# Mutating an antibody Fv against a clostridial helix-turn-helix regulator

The target was a helix-turn-helix transcriptional regulator from Clostridia.

Target sequence (residues cited without a prefix): MGDRIRETRKRLNLTQEQLAESLDISVNYISEIERSLKHPSLQVFIKLIEVLDVSADYLLRDTVSTRNLYGDKVLGRKLERLTPKQRVALEALIDTYIEYLD

Starting Fv (heavy chain H: and light chain L:, each numbered sequentially): VH: QVQLQQSGPGLVKPSQTLSLTCGISGDSVSTSRYEWNWLRQSPSRGLEWLGRTYVSSIILNDYAVSMKSRITINPDTSRNQFSLQLNSVTPEDTAVYYCARIVLFRGEGGPVAFDVWGRGTLVTVSS VL: QSVLTQPPSASGTPGQRVTISCSGSSSNIGALHVNWYQQVPGKPPKLLIYYNDKRPSGVSDRFSGSKSGTSASLAISGLQSEDEADYYCEAEDGRTDEDVFGGGTKLTVL

In silico complex, binder last:
Amino acid sequence: MGDRIRETRKRLNLTQEQLAESLDISVNYISEIERSLKHPSLQVFIKLIEVLDVSADYLLRDTVSTRNLYGDKVLGRKLERLTPKQRVALEALIDTYIEYLD
Amino acid sequence: QVQLQQSGPGLVKPSQTLSLTCGISGDSVSTSRYEWNWLRQSPSRGLEWLGRTYVSSIILNDYAVSMKSRITINPDTSRNQFSLQLNSVTPEDTAVYYCARIVLFRGEGGPVAFDVWGRGTLVTVSS
Amino acid sequence: QSVLTQPPSASGTPGQRVTISCSGSSSNIGALHVNWYQQVPGKPPKLLIYYNDKRPSGVSDRFSGSKSGTSASLAISGLQSEDEADYYCEAEDGRTDEDVFGGGTKLTVL
């Protein structure tokens, strides 16, 4: 995970300092994440995906087995039936529900 | 127990390529807990970091900005070593060259110190 | 030309305490940790202090490190003749991804 974060950051020509600023975390924490000394929190990981514009799959490729990525095959098959337009609608519903829980 | 053994020529002509090799005993170049580095030391410049290689499922290299147009560092997992190539050398590249390991420490404060060094190789670039 | 600034020399007599300073910037010492190395003539550098103030196994507790702002300090208490060496500070730079060193301090024990 950390090595793929560092690879992607460097490909985007971002410094450790710039990435840390975008994530509102310390430069030292970025250094530790990239060297696999610490795992990012879920909140930081989500921000990493957004800032680096990469999939969670790419960052987790060597961390998570393929078997764990298919944890709920029933839900996964239901999601595959959706058109792109239906997927956008479902994402909006999920976002509304998450806001309600706050 | 971990030892770094440097090899390579001590004399290189200007405009040629400097090539050095660092053999690793007691550890693996592909171990994700370490970064493998080249440095040099001269009276006029002191200690300078040149670059590093990190070997996992991917290979990550970092190079000093001043060097990145001329430098290549290659890991060799089959021989358990890593090499330095520095192109287009001048007499200003005359120095003692070191390979060194950065160890990653777990826990609060993390890492990153050069804990094992090779003996050094004096490379003279003579015109 | 070193990125980190150290005094070129320091001296003391046996039993005294000596400090060696290392000055950097917000992108290196200000953001990331500092390491210290001892180099005896004719030998490669040896790790002395890591992560600002920690000692590796086998390093005397007479050596201590500290960091404040963009500066770091190495202190040697109970100075001994064996402490005569060159001392280097080092840090990573969060702006360049490089490791940067001080110019070194030659410590003389009188």

All structures and outcomes here were computed, not measured in an assay.

## Step 1: H:G107V and L:L32N

After H:G107V and L:L32N, the binder likely bound far more loosely than its parent, the starting Fv. L:L32 in CDR-L1 had rested against target V27 and N28, while H:G107 in CDR-H3 had no steady contact. The variant could not be placed with confidence. Asparagine may have been too polar beside V27, or valine may have restricted the heavy-chain loop. Neither mutation was kept.

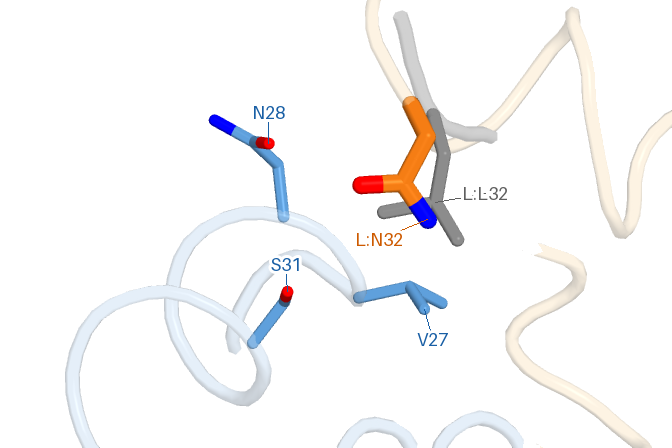
L:L32N laid onto the parent's pose near V27, N28 and S31, with the old side chain gray, the new one orange and target residues blue. Here and below, any dashes link polar atoms that lie close in one sampled model; only those that persist from model to model count as bonds in the text.

## Step 2: H:L60A and H:L104F

Modelling H:L60A with H:L104F suggested much poorer binding, so the parent stayed. H:L60 in CDR-H2 had lain across D3, R6 and E7 on the target's first helix, and H:L104 in CDR-H3 against R35. Leucine can cover the aliphatic stems of such charged residues. No reliable pose emerged, but alanine plausibly left a gap, and phenylalanine may have crowded R35.

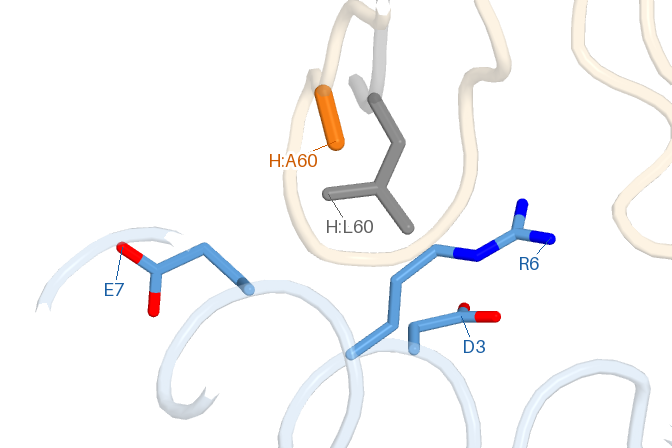
H:L60A beside target D3, R6 and E7.

## Step 3: H:I58V and H:L60F

The CDR-H2 pair H:I58V and H:L60F was predicted to underperform the parent and was dropped. H:I58 had packed against D3, R4 and E7, whereas the shorter valine only grazed E7. Phenylalanine at H:60 kept E7 and reached K10, but gave up D3 and R6. Both replacements were hydrophobic, which suggested that covering the start of this helix also depended on shape.

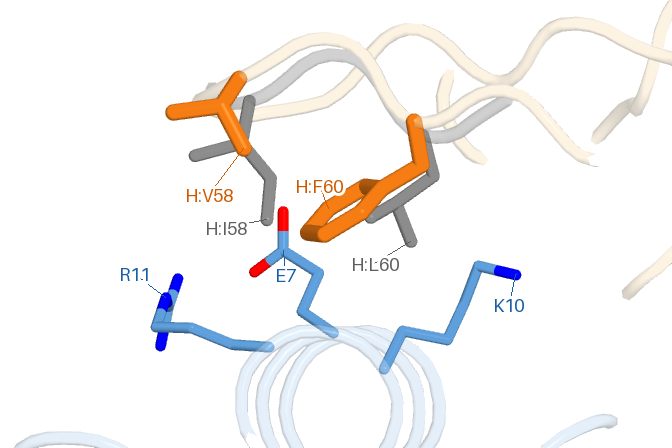
H:I58V and H:L60F near target E7, K10 and R11, with the parent laid onto the new pose.

## Step 4: H:L60S, H:V112E and L:A31Y

With H:L60S, H:V112E and L:A31Y, predicted binding went down sharply, and the parent stood. Three nonpolar contacts were altered together: H:L60 on the first helix, H:V112 of CDR-H3 on R35, and L:A31 of CDR-L1 on V27. Glutamate might seem a natural partner for R35, but that arginine already paired with H:E35 and L:E92, so a third acid may have been excessive. Without a dependable pose, the cause remained open.

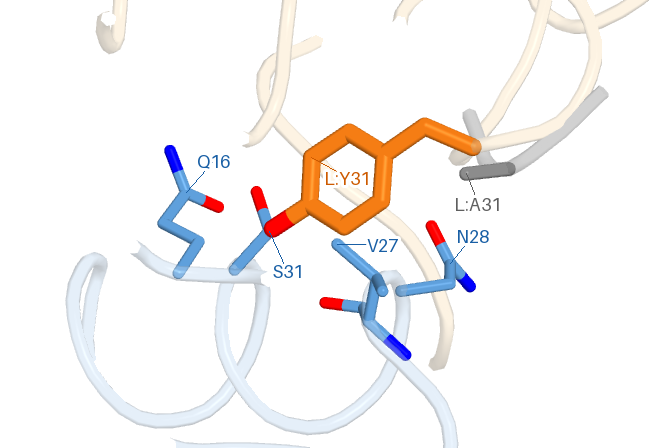
L:A31Y laid onto the parent's pose near target Q16, V27, N28 and S31.

## Step 5: H:S56H, H:I58K and L:G94H

Computed binding for the H:S56H, H:I58K and L:G94H variant seemed far weaker than the parent's, and it was discarded. H:S56 had hydrogen-bonded to D3, and L:G94 in CDR-L3 had made backbone-to-backbone hydrogen bonds with Q16 and E17. The new arrangement was uncertain. Histidines may have been too bulky for such close approaches, while lysine at H:58 would have brought positive charge near R4.

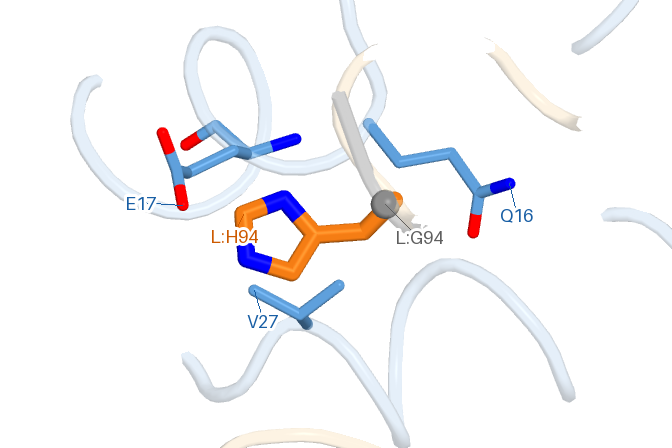
L:G94H laid onto the parent's pose near target Q16, E17 and V27.

## Step 6: H:S57N and L:L32Y

After H:S57N and L:L32Y, the binder likely bound about as before. In CDR-H2, asparagine traded serine's hydrogen bond to target D62 for packing against it. The tyrosine kept V27, lost the packing on N28 and hydrogen-bonded to Q16. Elsewhere, L:E92 gained a hydrogen bond to S31, and L:D97 one to the Q16 backbone. The extra bonds brought no net benefit, perhaps because polar groups must shed water to form them. The parent was retained.

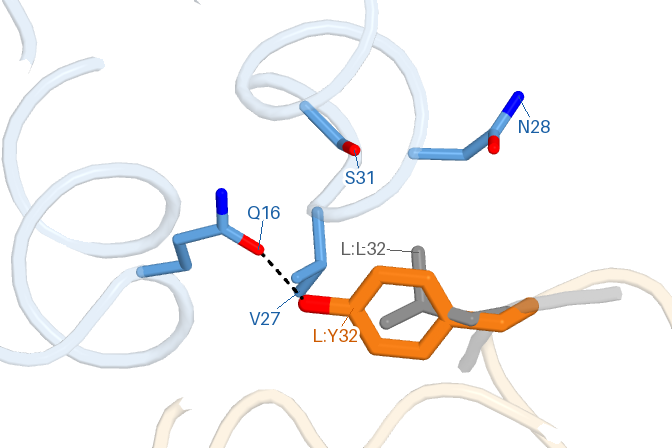
L:L32Y among target Q16, V27, N28 and S31.

## Step 7: H:L104E and H:G107H

Evaluating H:L104E with H:G107H pointed to much poorer predicted binding, and both were dropped. The leucine had leaned on R35, the glycine had no lasting partner, and the variant gave no trustworthy pose. As in step 4, an acid replaced a hydrophobic neighbour of R35 and may have overloaded the site with negative charge, although losing the loop glycine could also have been responsible.

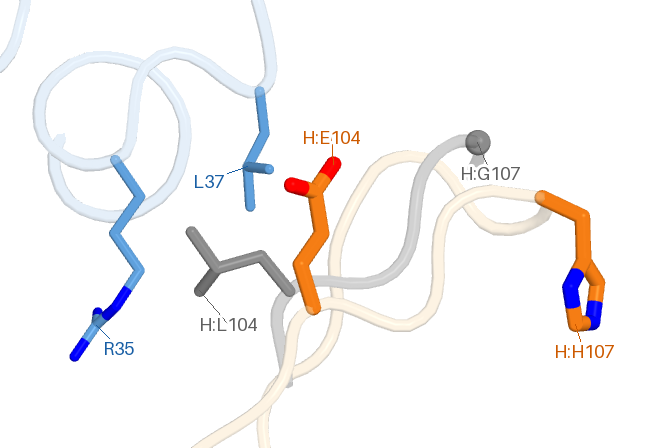
H:L104E and H:G107H with target R35 and L37.

## Step 8: H:I59G and L:E92L

Set against the parent, H:I59G with L:E92L was predicted to fall far short and was not kept. Leucine could not reproduce the salt bridge from L:E92 in CDR-L3 to R35. H:I59 had made no steady contact, but glycine there may have loosened CDR-H2 between its two packing residues. The complex was too uncertain to distinguish these explanations.

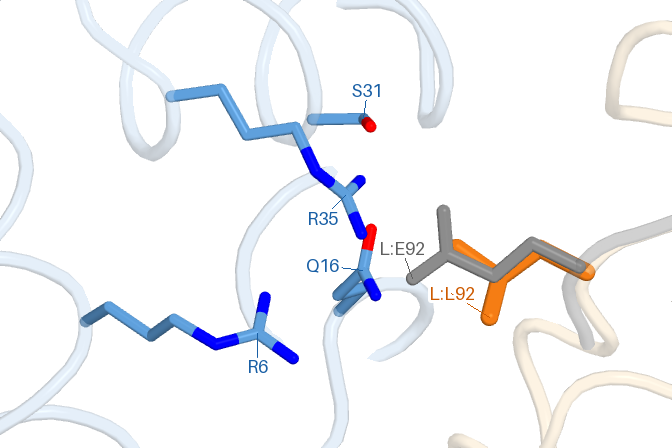
L:E92L laid onto the parent's pose near target R6, Q16, S31 and R35.

## Step 9: H:S56A and L:D93E

Expected binding fell steeply with H:S56A and L:D93E, leaving the parent in place. Alanine removed the hydroxyl that had bonded to D3. L:D93 had no regular target partner, though lengthening it might have disturbed CDR-L3 between L:E92 and L:G94. No convincing pose was found, and the old contacts only partly explained so large a loss from such mild mutations.

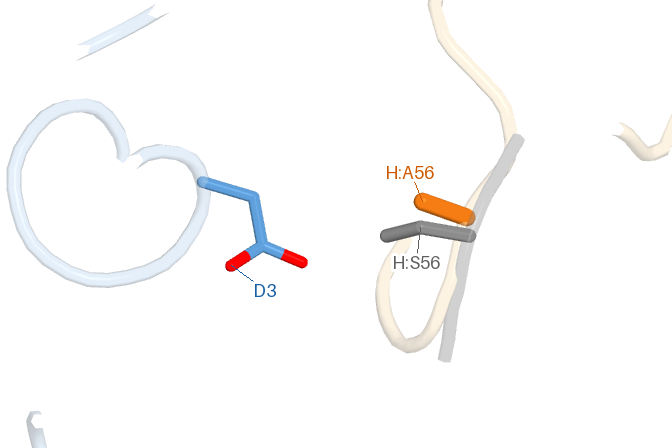
H:S56A beside target D3.

## Step 10: H:I58W and H:P111W

The H:I58W and H:P111W variant seemed weaker than the parent in predicted binding and was set aside. Its placement was unresolved. Tryptophan may have been too large for the spot isoleucine had occupied among D3, R4 and E7. H:P111 had no consistent contact in this parent, but replacing a proline could have reshaped CDR-H3.

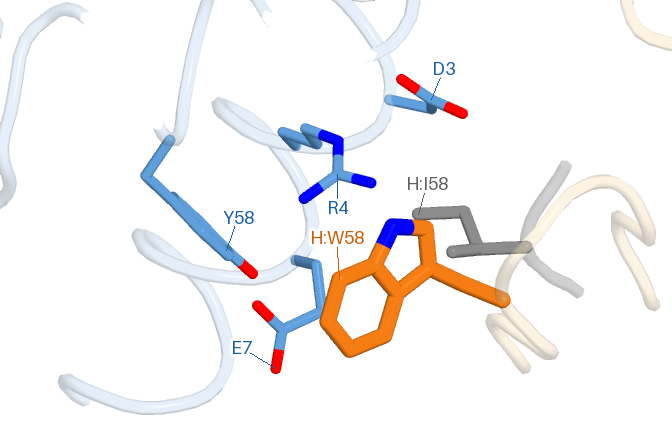
H:I58W with target D3, R4, E7 and Y58.

## Step 11: L:G94S, L:R95L and L:D97W

After L:G94S, L:R95L and L:D97W, the binder was expected to bind far more loosely, so the parent remained. These CDR-L3 mutations removed the charges behind two salt bridges, L:R95 to E17 and L:D97 to R9, and added a side chain where the backbone met Q16 and E17. No credible pose resulted. Hydrophobic residues were probably a poor match for this charged patch.

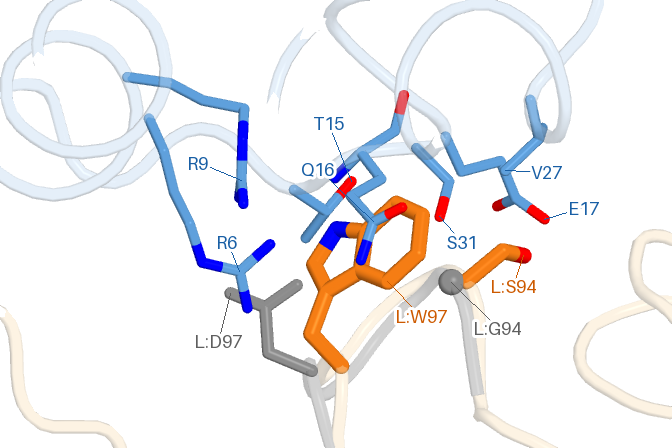
L:D97W and L:G94S laid onto the parent's pose near target R6, R9, Q16 and E17.

## Step 12: H:F105L and L:H33T

Modelling H:F105L with L:H33T suggested much better binding, and this variant became the parent. The direct contacts explained little: before and after, H:105 in CDR-H3 only brushed L37, and L:33 in CDR-L1 only brushed N28.

The differences lay elsewhere. H:R106 gained a hydrogen bond to target H39, L:Y51 gained one to N28, and L:D97 formed a salt bridge with R6. H:R52 also no longer sat close to the like-charged R6. The smaller side chains may have let the surrounding loops settle better, though neither mutation could be credited alone.

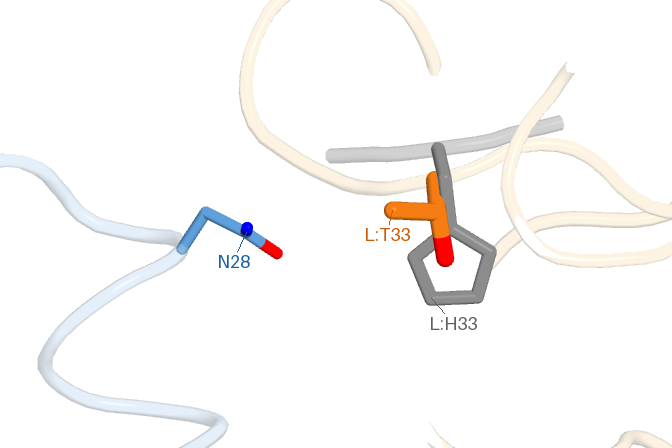
L:H33T beside target N28.

## Step 13: H:T31N, H:E108G and L:T33H

The set H:T31N, H:E108G and L:T33H was predicted to underperform the new parent and was not carried forward. The restored histidine hydrogen-bonded to N28 while L:Y51 lost its bond to that residue, so one partner simply replaced another. Neither heavy-chain position, in CDR-H1 and CDR-H3 respectively, held a steady contact before or after, but effects on loop shape could not be excluded.

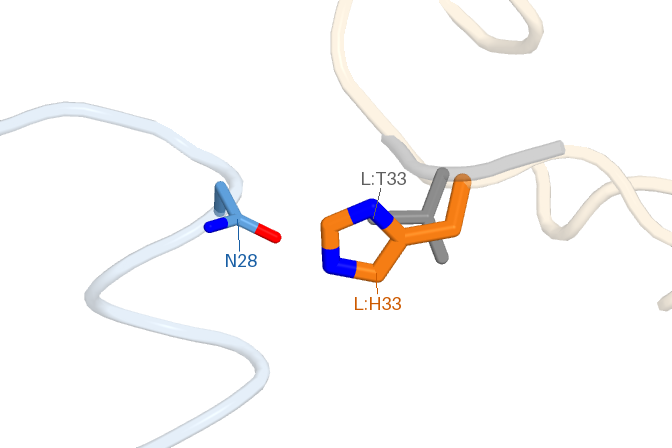
L:T33H beside target N28.

## Step 14: H:R106A, H:G110N and H:P111A

With H:R106A, H:G110N and H:P111A, predicted binding went up, and all three CDR-H3 mutations were carried forward. H:R106 had hydrogen-bonded to the S36 backbone and to target H39, also packing against the latter, and H:P111 had rested on L37. Both alanines merely skimmed L37. In exchange, H:N110 hydrogen-bonded to E32 and packed against E32 and L37, which glycine had scarcely reached.

The asparagine was a plausible source of the gain, though it was never tested alone. L:Y51 lost its hydrogen bonds to N28 and E32, suggesting that these, like the arginine's, were dispensable.

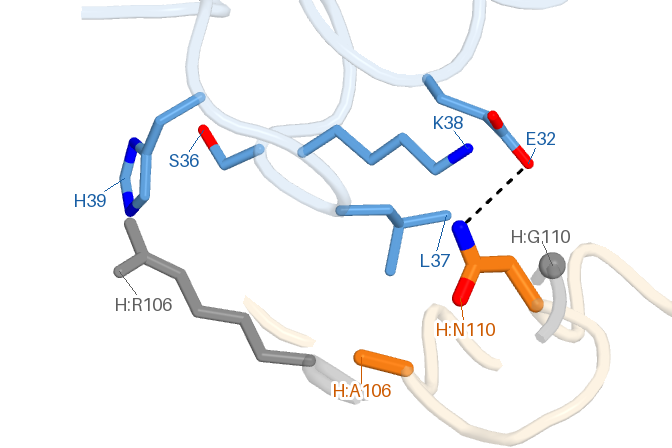
H:R106A and H:G110N with target E32, S36, L37, K38 and H39.

## Step 15: H:E35Y and L:A31I

Modelled binding for the H:E35Y and L:A31I variant seemed far weaker than the parent's, and neither mutation was kept. Tyrosine removed the CDR-H1 charge that had paired with target R35, while isoleucine added branched bulk where alanine had fitted against V27. Either could have disrupted the interface, and the variant could not be positioned reliably.

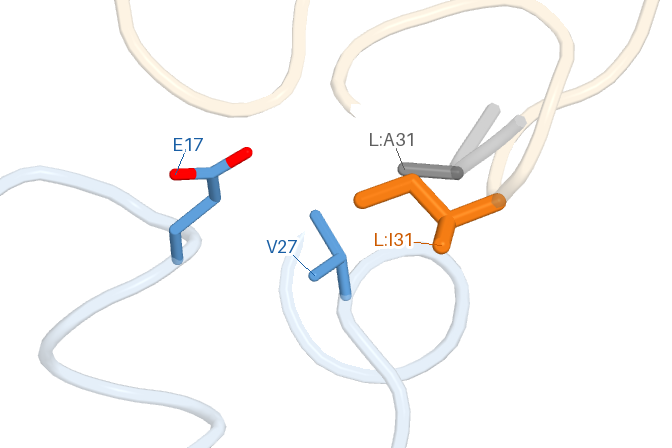
L:A31I laid onto the parent's pose near target E17 and V27.

## Step 16: H:R52K, H:L105F and L:E92S

After H:R52K, H:L105F and L:E92S, the binder likely bound much more loosely, and the parent was kept. Serine at L:92 hardly reached R35, where glutamate had formed a salt bridge. In CDR-H2, H:R52 had been near R35, whereas lysine approached both R35 and R6. The restored phenylalanine only grazed L37, as leucine had. Lost attraction and added repulsion offered a reasonable explanation, although reversing a step 12 mutation may also have contributed.

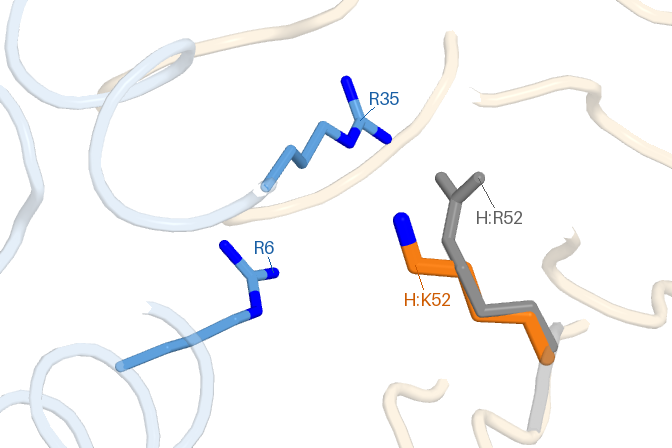
H:R52K near target R6 and R35.

## The final design and what this target wants

The best design came from step 14 and was predicted to bind far better than the start. It carried H:F105L, H:R106A, H:G110N, H:P111A and L:H33T.

Final sequence: VH: QVQLQQSGPGLVKPSQTLSLTCGISGDSVSTSRYEWNWLRQSPSRGLEWLGRTYVSSIILNDYAVSMKSRITINPDTSRNQFSLQLNSVTPEDTAVYYCARIVLLAGEGNAVAFDVWGRGTLVTVSS VL: QSVLTQPPSASGTPGQRVTISCSGSSSNIGALTVNWYQQVPGKPPKLLIYYNDKRPSGVSDRFSGSKSGTSASLAISGLQSEDEADYYCEAEDGRTDEDVFGGGTKLTVL

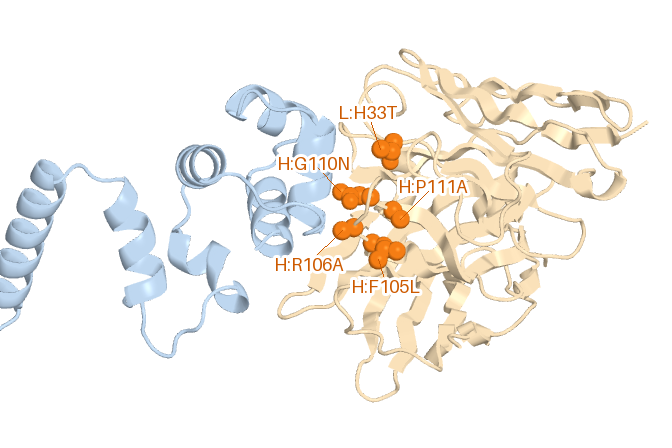
The final complex, with the target pale blue, the binder pale orange and side chains that differ from the start as orange spheres.

The predictions favored surrounding target R35 with two acids, H:E35 and L:E92, and two aliphatic residues, H:L104 and H:V112. On the first helix they favored medium-sized branched hydrophobes at H:I58 and H:L60. Polar contacts flanked these: H:S56 to D3, H:S57 to R4 and target D62, the H:N61 backbone to K10, and framework H:D62 to R6 and K10.

In the light chain, the preferred design kept glycine at L:94 against the Q16 and E17 backbone, a positive L:R95 for E17, a negative L:D97 for R9, and a small L:A31 against V27. L:32 accommodated leucine or tyrosine, both able to pack on V27.

The predicted gains came from the edge of this interface, with smaller residues at H:105 and L:33, and an amide at H:110 accompanied by alanines at H:106 and H:111. Because mutations always came in groups, each single-position preference remained an inference. Overall, the predictions favored avoiding broken salt bridges, extra acids in place of the hydrophobes around R35, resized side chains at H:58 and H:60, and added bulk where small residues lay close to the target.